# Substitutions in a nanobody against coatomer subunit zeta

The target is coatomer subunit zeta from Saponaria officinalis.

Target sequence: MAYRDLTPLVKNILLLDSEGKRVAVKYYSDDWGTHAAKLAYEKSVFTKTQKTNARTEAEITMFDNHIVIYKFVQDLHVFVTGGDDENELILDAVLQGFFDAVTLLLRNKVDKSEAL

Starting nanobody, numbered sequentially along the chain: EVQLVESGGGQVETGGSLRLSCQASGSIDIGTMEAWFRQRPGKEREFVATITGALGFITYGSSVKGRFTISRDNAKSTVYLQMNSLKPEDTAVYYCYAKQGDEPSWGQGTQVTVSS

The predicted pose of the binder on its target:
């Protein structure tokens, strides 16, 4: 029996720092065929979203035929990208799971075990 | 509400292996984040590994990276922790954790003891 793959719903997941640089990225679609195209997308998404208040609730924006759902914690900016025709509630659920993992990592990886 | 039950703990010699299981009583959805934590004697509970919903984004704590592997079987609603190359400092109570939306859940813990 084949496992049902939800990868077509999500085109990428990005974790960027407060300067817009990569912390972790994963691309699931060929929409960004080169490394340069991926970096350009990341810069554009960061520039468009960096001044929004995405700390209490996730925010949604439309960008180049894509839906981008995002949320911030500390200096990290967390993004999930889907196609412009995707179900926003499904993308929000994906974001929430990833955001919770990032938040947990911050509280445990950036914590005392890395400082002295 | 999700209930979590760990199993697979026990005693093993240094360099040995154990596989922990965490079975959830409810459905795991794409918005769920699951993790393993441990509490070593005299220490605070610390992060071991995490895996996100259907996309399976995985991260490890620095002390276990390369030795432990987290995985999930969606059909059985079960998350595993394969622990290889065990050291005495891995002796701890291991806890399964899941967060779905705003609802965190903890298992009761399973003891792992690594003898010299």
């Amino acid at each position: 029996m084949a496992y049902r793959d939800l990868t077509p719903l999500v085109k990428n997941i990005l974790l960027l720092d407060s300067e817009g640089k990569r912390v972790a990225v994963k691309y699931y679609s060929d929409d960004w065929g080169t490394h340069a195209a991926k970096l350009a997308y990341e810069k554009s998404v960061f520039t468009k979203t960096q001044k929004t208040n995405a700390r209490t609730e996730a925010e949604i924006t439309m960008f180049d035929n894509h839906i981008v759902i995002y949320k911030f914690v500390q200096d990290l900016h967390v993004f999930v990208t889907g196609g412009d025709d995707e179900n926003e509630l499904i993308l929000d659920a994906v974001l929430q799971g990833f955001f919770d993992a990032v938040t947990l990592l911050l509280r445990n990886k950036v914590d005392k075990s890395e400082a002295l | 509400e999700v209930q979590l039950v760990e199993s697979g703990g026990g005693q093993v010699e240094t360099g040995g292996s154990l596989r922990l299981s965490c079975q959830a009583s409810g459905s795991i959805d794409i918005g769920t984040m699951e993790a393993w934590f441990r509490q070593r004697p005299g220490k605070e509970r610390e992060f071991v590994a995490t895996i996100t919903g259907a996309l399976g984004f995985i991260t490890y704590g620095s002390s276990v990276k390369g030795r432990f592997t987290i995985s999930r079987d969606n059909a059985k609603s079960t998350v595993y922790l394969q622990m290889n190359s065990l050291k005495p400092e891995d002796t701890a109570v291991y806890y399964c954790y899941a967060k779905q939306g705003d609802e965190p859940s903890w298992g009761q813990g399973t003891q792992v003891t690594v003898s010299s």

All structures and binding outcomes here are computational estimates, and none has been measured.

## 1. Thr50Val+Thr52Val+Leu55Met

How does the starting nanobody respond to these CDR2 substitutions?

Prediction: Predicted affinity falls sharply. Val52 settles against target Gly97 and Phe98, while Val50 remains peripheral. Met55 reaches target Phe98 and makes a backbone hydrogen bond to Tyr28, but gives up leucine's packing against Leu6, Val10 and Tyr28. The whole pose shifts.

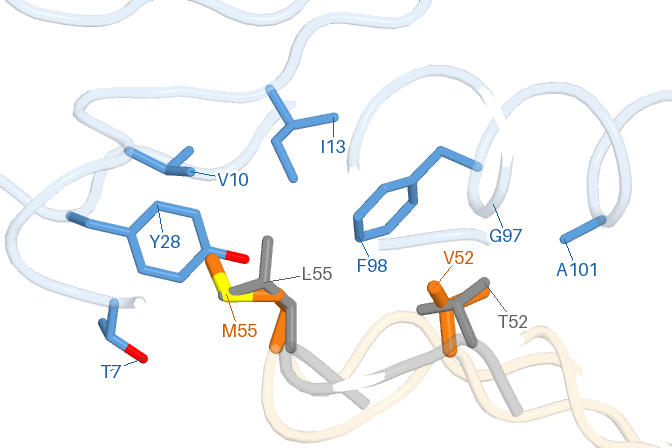
Leu55Met and Thr52Val near target Tyr28 and Phe98, with old side chains gray, new ones orange and target residues blue. The close-ups each come from a single predicted structure, whose polar contacts are dashed; the text follows the consensus of the predictions, so the two can differ.

## 2. Met33Gly+Leu55Met

What if Leu55Met accompanies the removal of a CDR1 side chain?

Prediction: The pair is predicted to be severely damaging, and no reliable pose emerges. Glycine presumably cannot replace Met33's coverage of target helix residues Asp100, Ala101 and Leu104, though Leu55Met may also contribute.

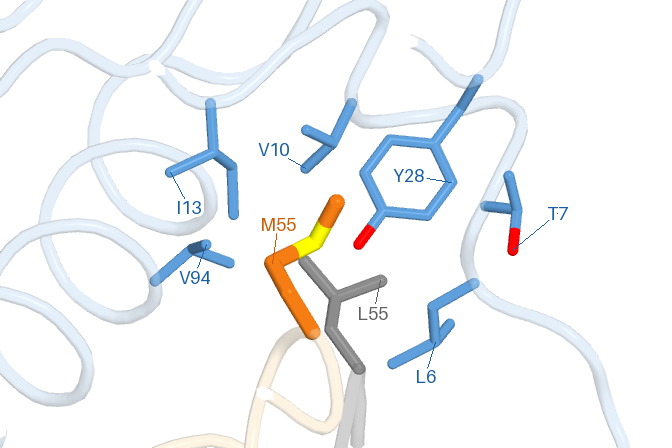
Leu55Met overlaid on the earlier pose, near target Leu6, Val10 and Tyr28.

## 3. Gly56Asp+Gly101Asn

What happens when two loop glycines become polar residues?

Prediction: Predicted affinity rises, making this mutant the current lead. Neither new residue contacts the target steadily, and binder Asp102 approaches the like-charged target Asp100, so the contacts do not explain the gain.

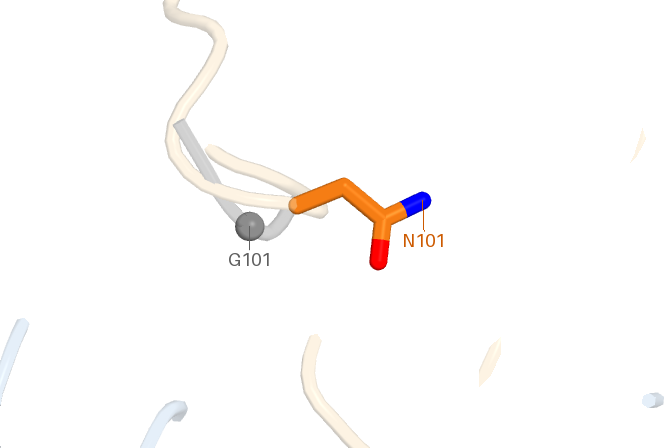
Gly101Asn, with no target residue close enough to draw.

## 4. Asp29Tyr+Ala35Gly+Thr59Phe

How do two added rings and a glycine fare?

Prediction: The predicted effect is strongly negative. Phe59 extends threonine's contact with target Leu105 to Phe98, Ala101 and Leu116. Tyr29 finds no steady partner, and Gly35 loses a faint contact with target Leu104. More hydrophobic contact does not guarantee improvement.

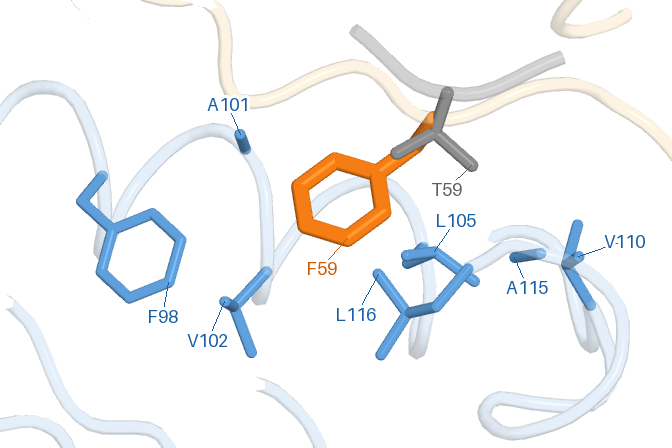
Thr59Phe among target Phe98, Leu105 and Leu116.

## 5. Leu55Thr+Ile58Tyr

What follows when two aliphatic CDR2 residues give way to hydroxyl-bearing ones?

Prediction: Predicted affinity falls steeply, leaving no dependable pose. Small, polar threonine may poorly replace leucine against target Leu6, Val10 and Tyr28. Ile58 only grazes target Glu114, but its substitution could matter too.

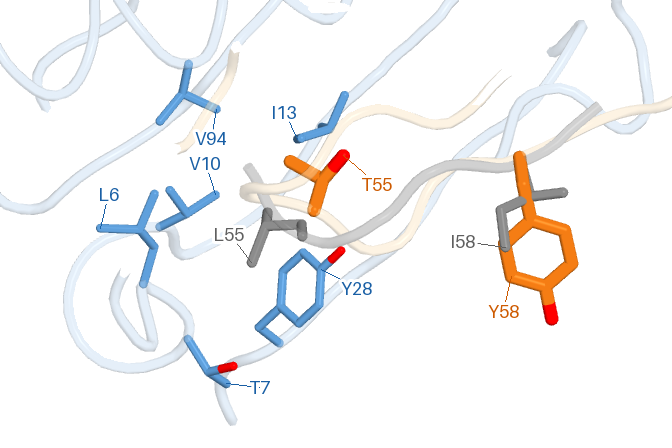
Leu55Thr and Ile58Tyr overlaid on the earlier pose, with target Val10 and Tyr28.

## 6. Ile30Leu+Ile58Val

What do two conservative substitutions do?

Prediction: They are predicted to be highly damaging. Leu30 keeps target Leu6 but loses Tyr3 and Ala93, suggesting that side-chain shape matters here. Val58 exchanges a glancing contact with target Glu114 for one with Ala115.

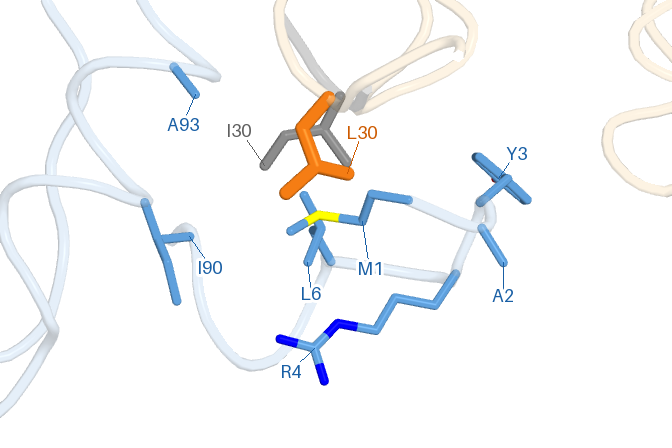
Ile30Leu beside target Tyr3, Leu6 and Ala93.

## 7. Ser27Asn+Thr50Tyr

How does enlarging two small polar residues play out?

Prediction: Predicted affinity falls a long way. Tyr50 rests against target Ala101 and Leu105, which threonine hardly reaches, and hydrogen-bonds to the Ala115 backbone. Binder position 27 stays out of contact. These contacts leave the loss unexplained.

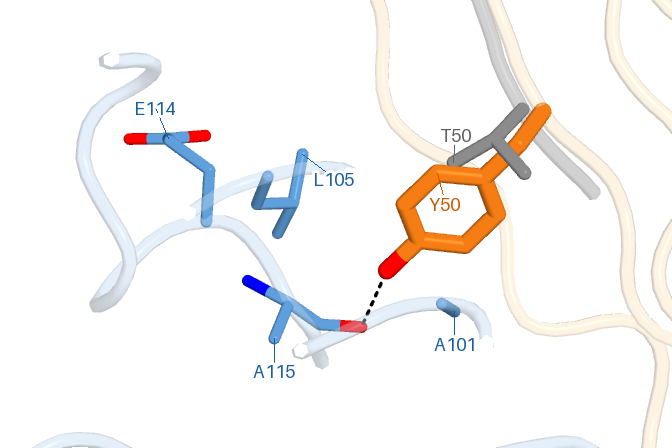
Thr50Tyr near target Ala101, Leu105 and Ala115.

## 8. Ile28Ala+Ala54Ser+Leu55Ile

What comes of trimming CDR1 while subtly altering CDR2?

Prediction: A large negative effect is predicted, with no trustworthy pose. In the current lead, Ala54 meets target Val94 and Leu55 covers the nearby hydrophobic patch. Ile28 lacks steady target contact but might support its loop. No single cause is isolated.

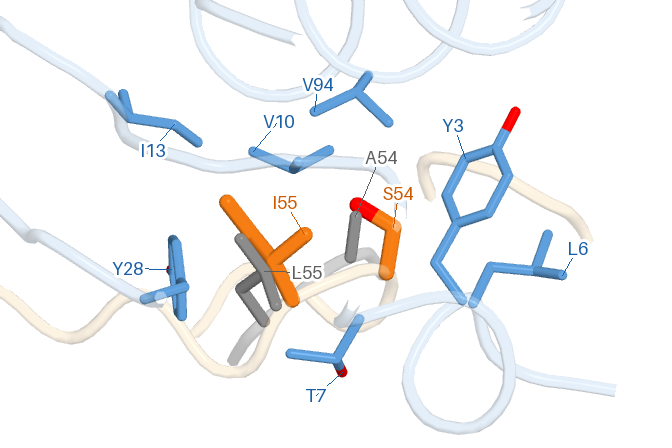
Leu55Ile and Ala54Ser with target Val10, Tyr28 and Val94.

## 9. Ile30Lys+Phe57Asn+Tyr97Ala

What if each CDR receives one substitution?

Prediction: This is predicted to be very damaging, and the nanobody cannot be placed reliably. Lost hydrophobic packing is a likely reason: Ile30 against target Tyr3, Leu6 and Ala93; Phe57 against target Ile13, Phe98 and Leu116; and Tyr97 against target Leu104.

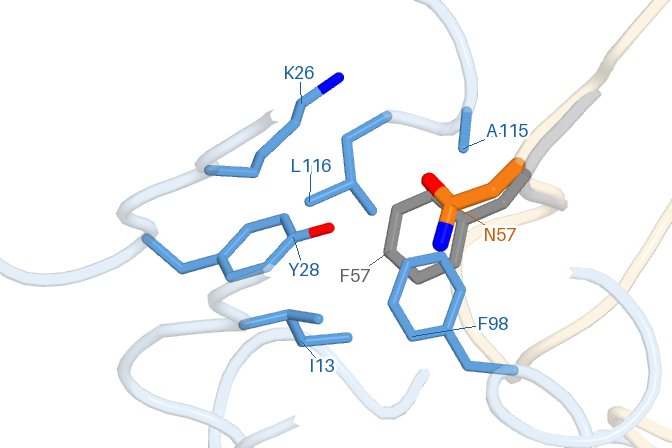
Phe57Asn overlaid on the earlier pose, near target Ile13, Phe98 and Leu116.

## 10. Thr32Leu+Gly53Ile

How do larger aliphatic residues at the interface margin fare?

Prediction: They are predicted to be tolerated, with essentially no change, and are not carried forward. Ile53 firms up a marginal contact with target Tyr3, while Leu32 loses a faint one with target Gly97.

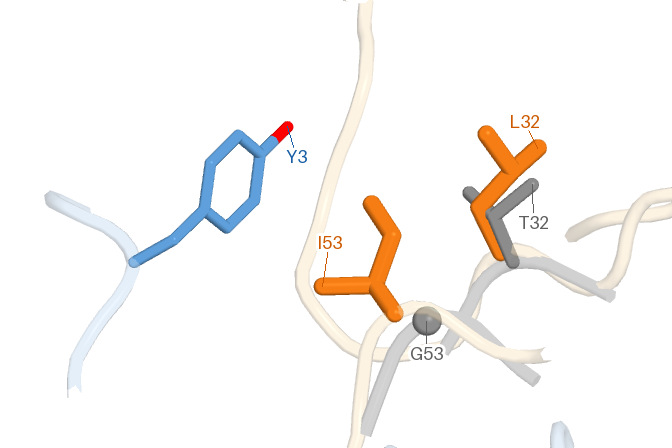
Gly53Ile and Thr32Leu with target Tyr3.

## 11. Thr52Val+Leu55Ile+Thr59Val

What do three nonpolar, beta-branched residues do in CDR2?

Prediction: The combination is predicted to be advantageous and becomes the current lead. Ile55 now nestles against target Val10, Ile13 and Phe98, with a backbone hydrogen bond to Tyr28. Val52 closes onto target Gly97, and Val59 adds target Ala115 to Leu105, plausibly suiting this nonpolar surface. Binder Asp56 gains a salt bridge and backbone hydrogen bond to target Lys26. Thr52Val and Leu55Ile each appear in an earlier damaging mutant, so context seems important.

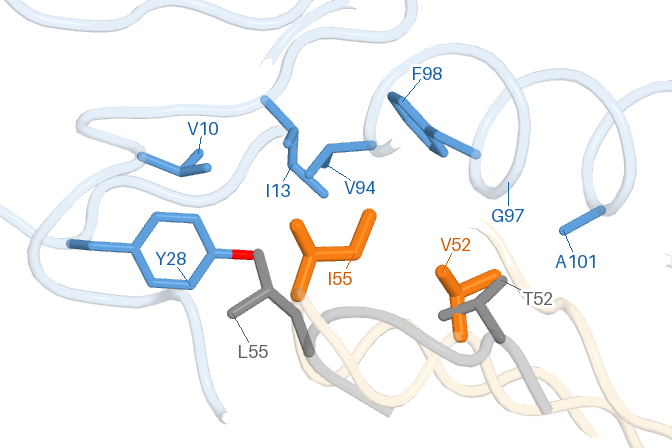
Leu55Ile and Thr52Val near target Ile13, Gly97 and Phe98.

## 12. Ala54Phe+Phe57Ile+Tyr97Phe

What results from redistributing the aromatic side chains?

Prediction: Predicted affinity falls heavily. Phe54 engages target Thr7, Val10 and Val94, and Phe97 retains target Leu104. However, the smaller Ile57 loses target Ala101, Leu105 and Ala115, and binder Asp56 loses its salt bridge.

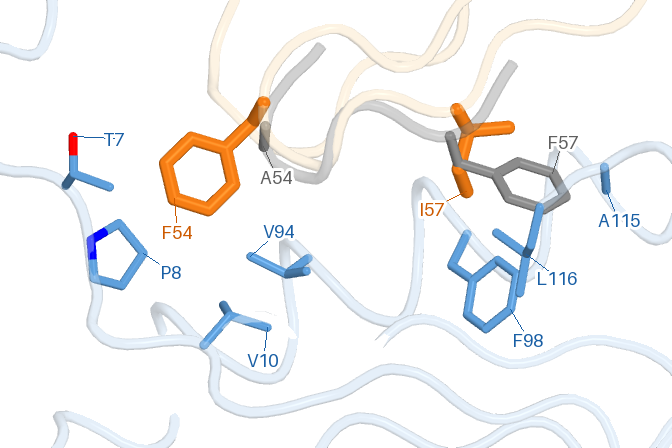
Phe57Ile and Ala54Phe with target Val10, Phe98 and Leu116.

## 13. Gly53Pro+Pro104Glu

What if CDR2 gains a proline and CDR3 gives one up?

Prediction: The predicted effect is positive, and this mutant becomes the current lead. Pro53 leans on target Tyr3, which glycine only skims, and Glu104 comes just within reach of target Arg107. Since Ile53 also meets Tyr3 in a mutant with no gain, loop stiffening or charge attraction may be the better explanation.

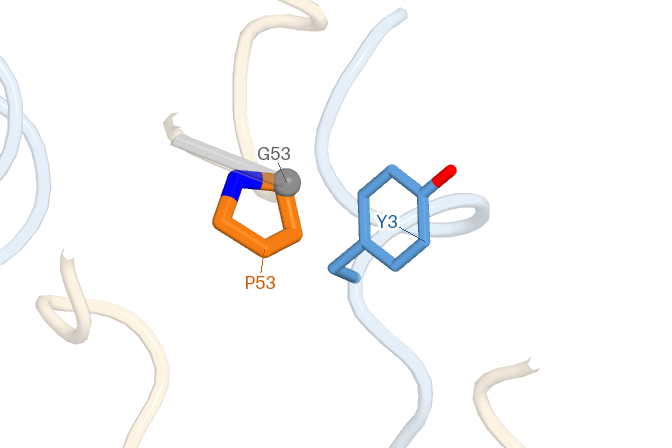
Gly53Pro beside target Tyr3.

## 14. Pro53Glu+Lys99Gln

How does a more negatively charged nanobody fare?

Prediction: Predicted affinity falls. Glu53 loses contact with target Tyr3. Gln99 still lies against target Asp100 but, being neutral, cannot keep lysine's salt bridge. Either loss could contribute.

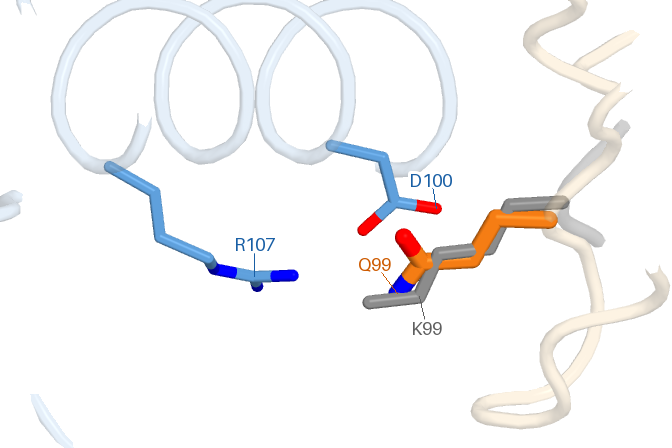
Lys99Gln near target Asp100 and Arg107.

## 15. Pro53Ser+Asp56Glu+Phe57Pro

What happens when CDR2's proline moves and its acid lengthens?

Prediction: The mutant is predicted to be severely damaging. Ser53 keeps target Tyr3, but Glu56 loses both bonds to target Lys26 despite retaining the charge. Pro57 only brushes target Phe98 and Leu116, probably leaving phenylalanine's hydrophobic site underfilled.

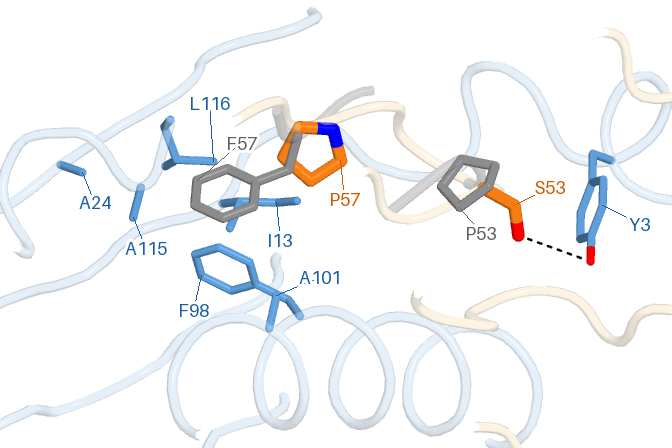
Phe57Pro and Pro53Ser with target Tyr3, Phe98 and Leu116.

## 16. Ile55Tyr+Lys99Asn

What do a ring at 55 and a short amide at 99 bring?

Prediction: Their predicted effect is strongly negative. Tyr55 spreads across target Leu6, Val10, Ile13, Tyr28 and Val94 but loses Phe98 and the backbone hydrogen bond. Asn99 scarcely reaches target Asp100, and the salt bridges to both Asp100 and Lys26 disappear.

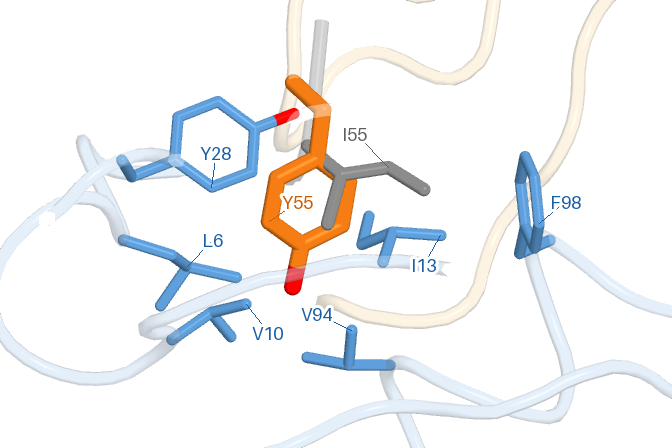
Ile55Tyr among target Val10, Tyr28 and Phe98.

## 17. Val52Ile+Ile55Leu+Lys99His

How do two aliphatic swaps combine with a histidine?

Prediction: Predicted affinity falls sharply. Ile52 adds target Ala101, and Leu55 adds packing against target Tyr28 and Val94. His99 replaces the salt bridge to target Asp100 with a hydrogen bond, a cost that may outweigh the extra packing.

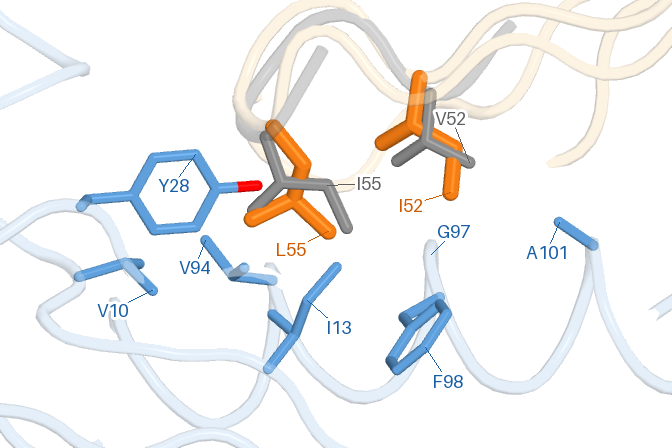
Ile55Leu and Val52Ile near target Tyr28, Val94 and Ala101.

## 18. Ile30Asp+Val52Tyr

What if an acid and an aromatic replace two aliphatic residues?

Prediction: The pair is predicted to be highly damaging. Asp30 keeps target Tyr3 but loses Leu6. Tyr52 adds hydrogen bonds to the target backbone at Ala93 and Val94, yet its bulk may displace CDR2: Ile55 loses target Val10, and Asp56 loses its backbone bond to target Lys26.

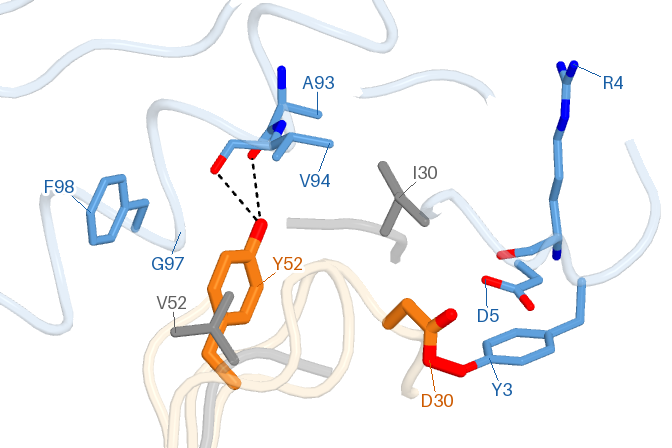
Val52Tyr and Ile30Asp with target Tyr3, Ala93 and Val94.

## What the predictions favor

The best design is mutant 13, whose predicted affinity is far above the starting nanobody's. It carries Thr52Val+Gly53Pro+Leu55Ile+Gly56Asp+Thr59Val+Gly101Asn+Pro104Glu.

Final sequence: EVQLVESGGGQVETGGSLRLSCQASGSIDIGTMEAWFRQRPGKEREFVATIVPAIDFIVYGSSVKGRFTISRDNAKSTVYLQMNSLKPEDTAVYYCYAKQNDEESWGQGTQVTVSS

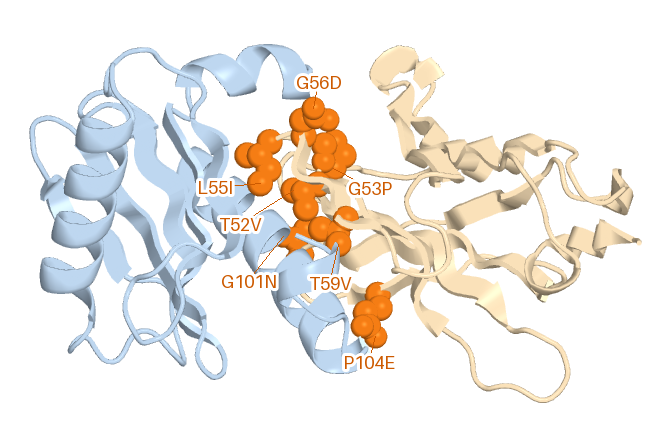
The final complex, with the target pale blue, the binder pale orange and substituted side chains as orange spheres.

The predictions favor a closely fitted, hydrophobic CDR2: compact Val52, Ile55 and Val59 and aromatic Phe57 cover the target surface around Val10, Ile13, Phe98, Leu105 and Leu116. Binder Ile30 and Pro53 meet target Tyr3, while binder Met33, Tyr97 and the unvaried framework residues Phe37 and Phe47 surround target Leu104. Two salt bridges complete the fit, from binder Asp56 to target Lys26 and from binder Lys99 to target Asp100.

Because every mutant combines substitutions, preferences at single positions remain inferences. The predictions disfavor stripping hydrophobic side chains from binder positions 30, 33 and 57, adding aromatic bulk at 50, 52, 54, 55 or 59, and giving up either salt bridge.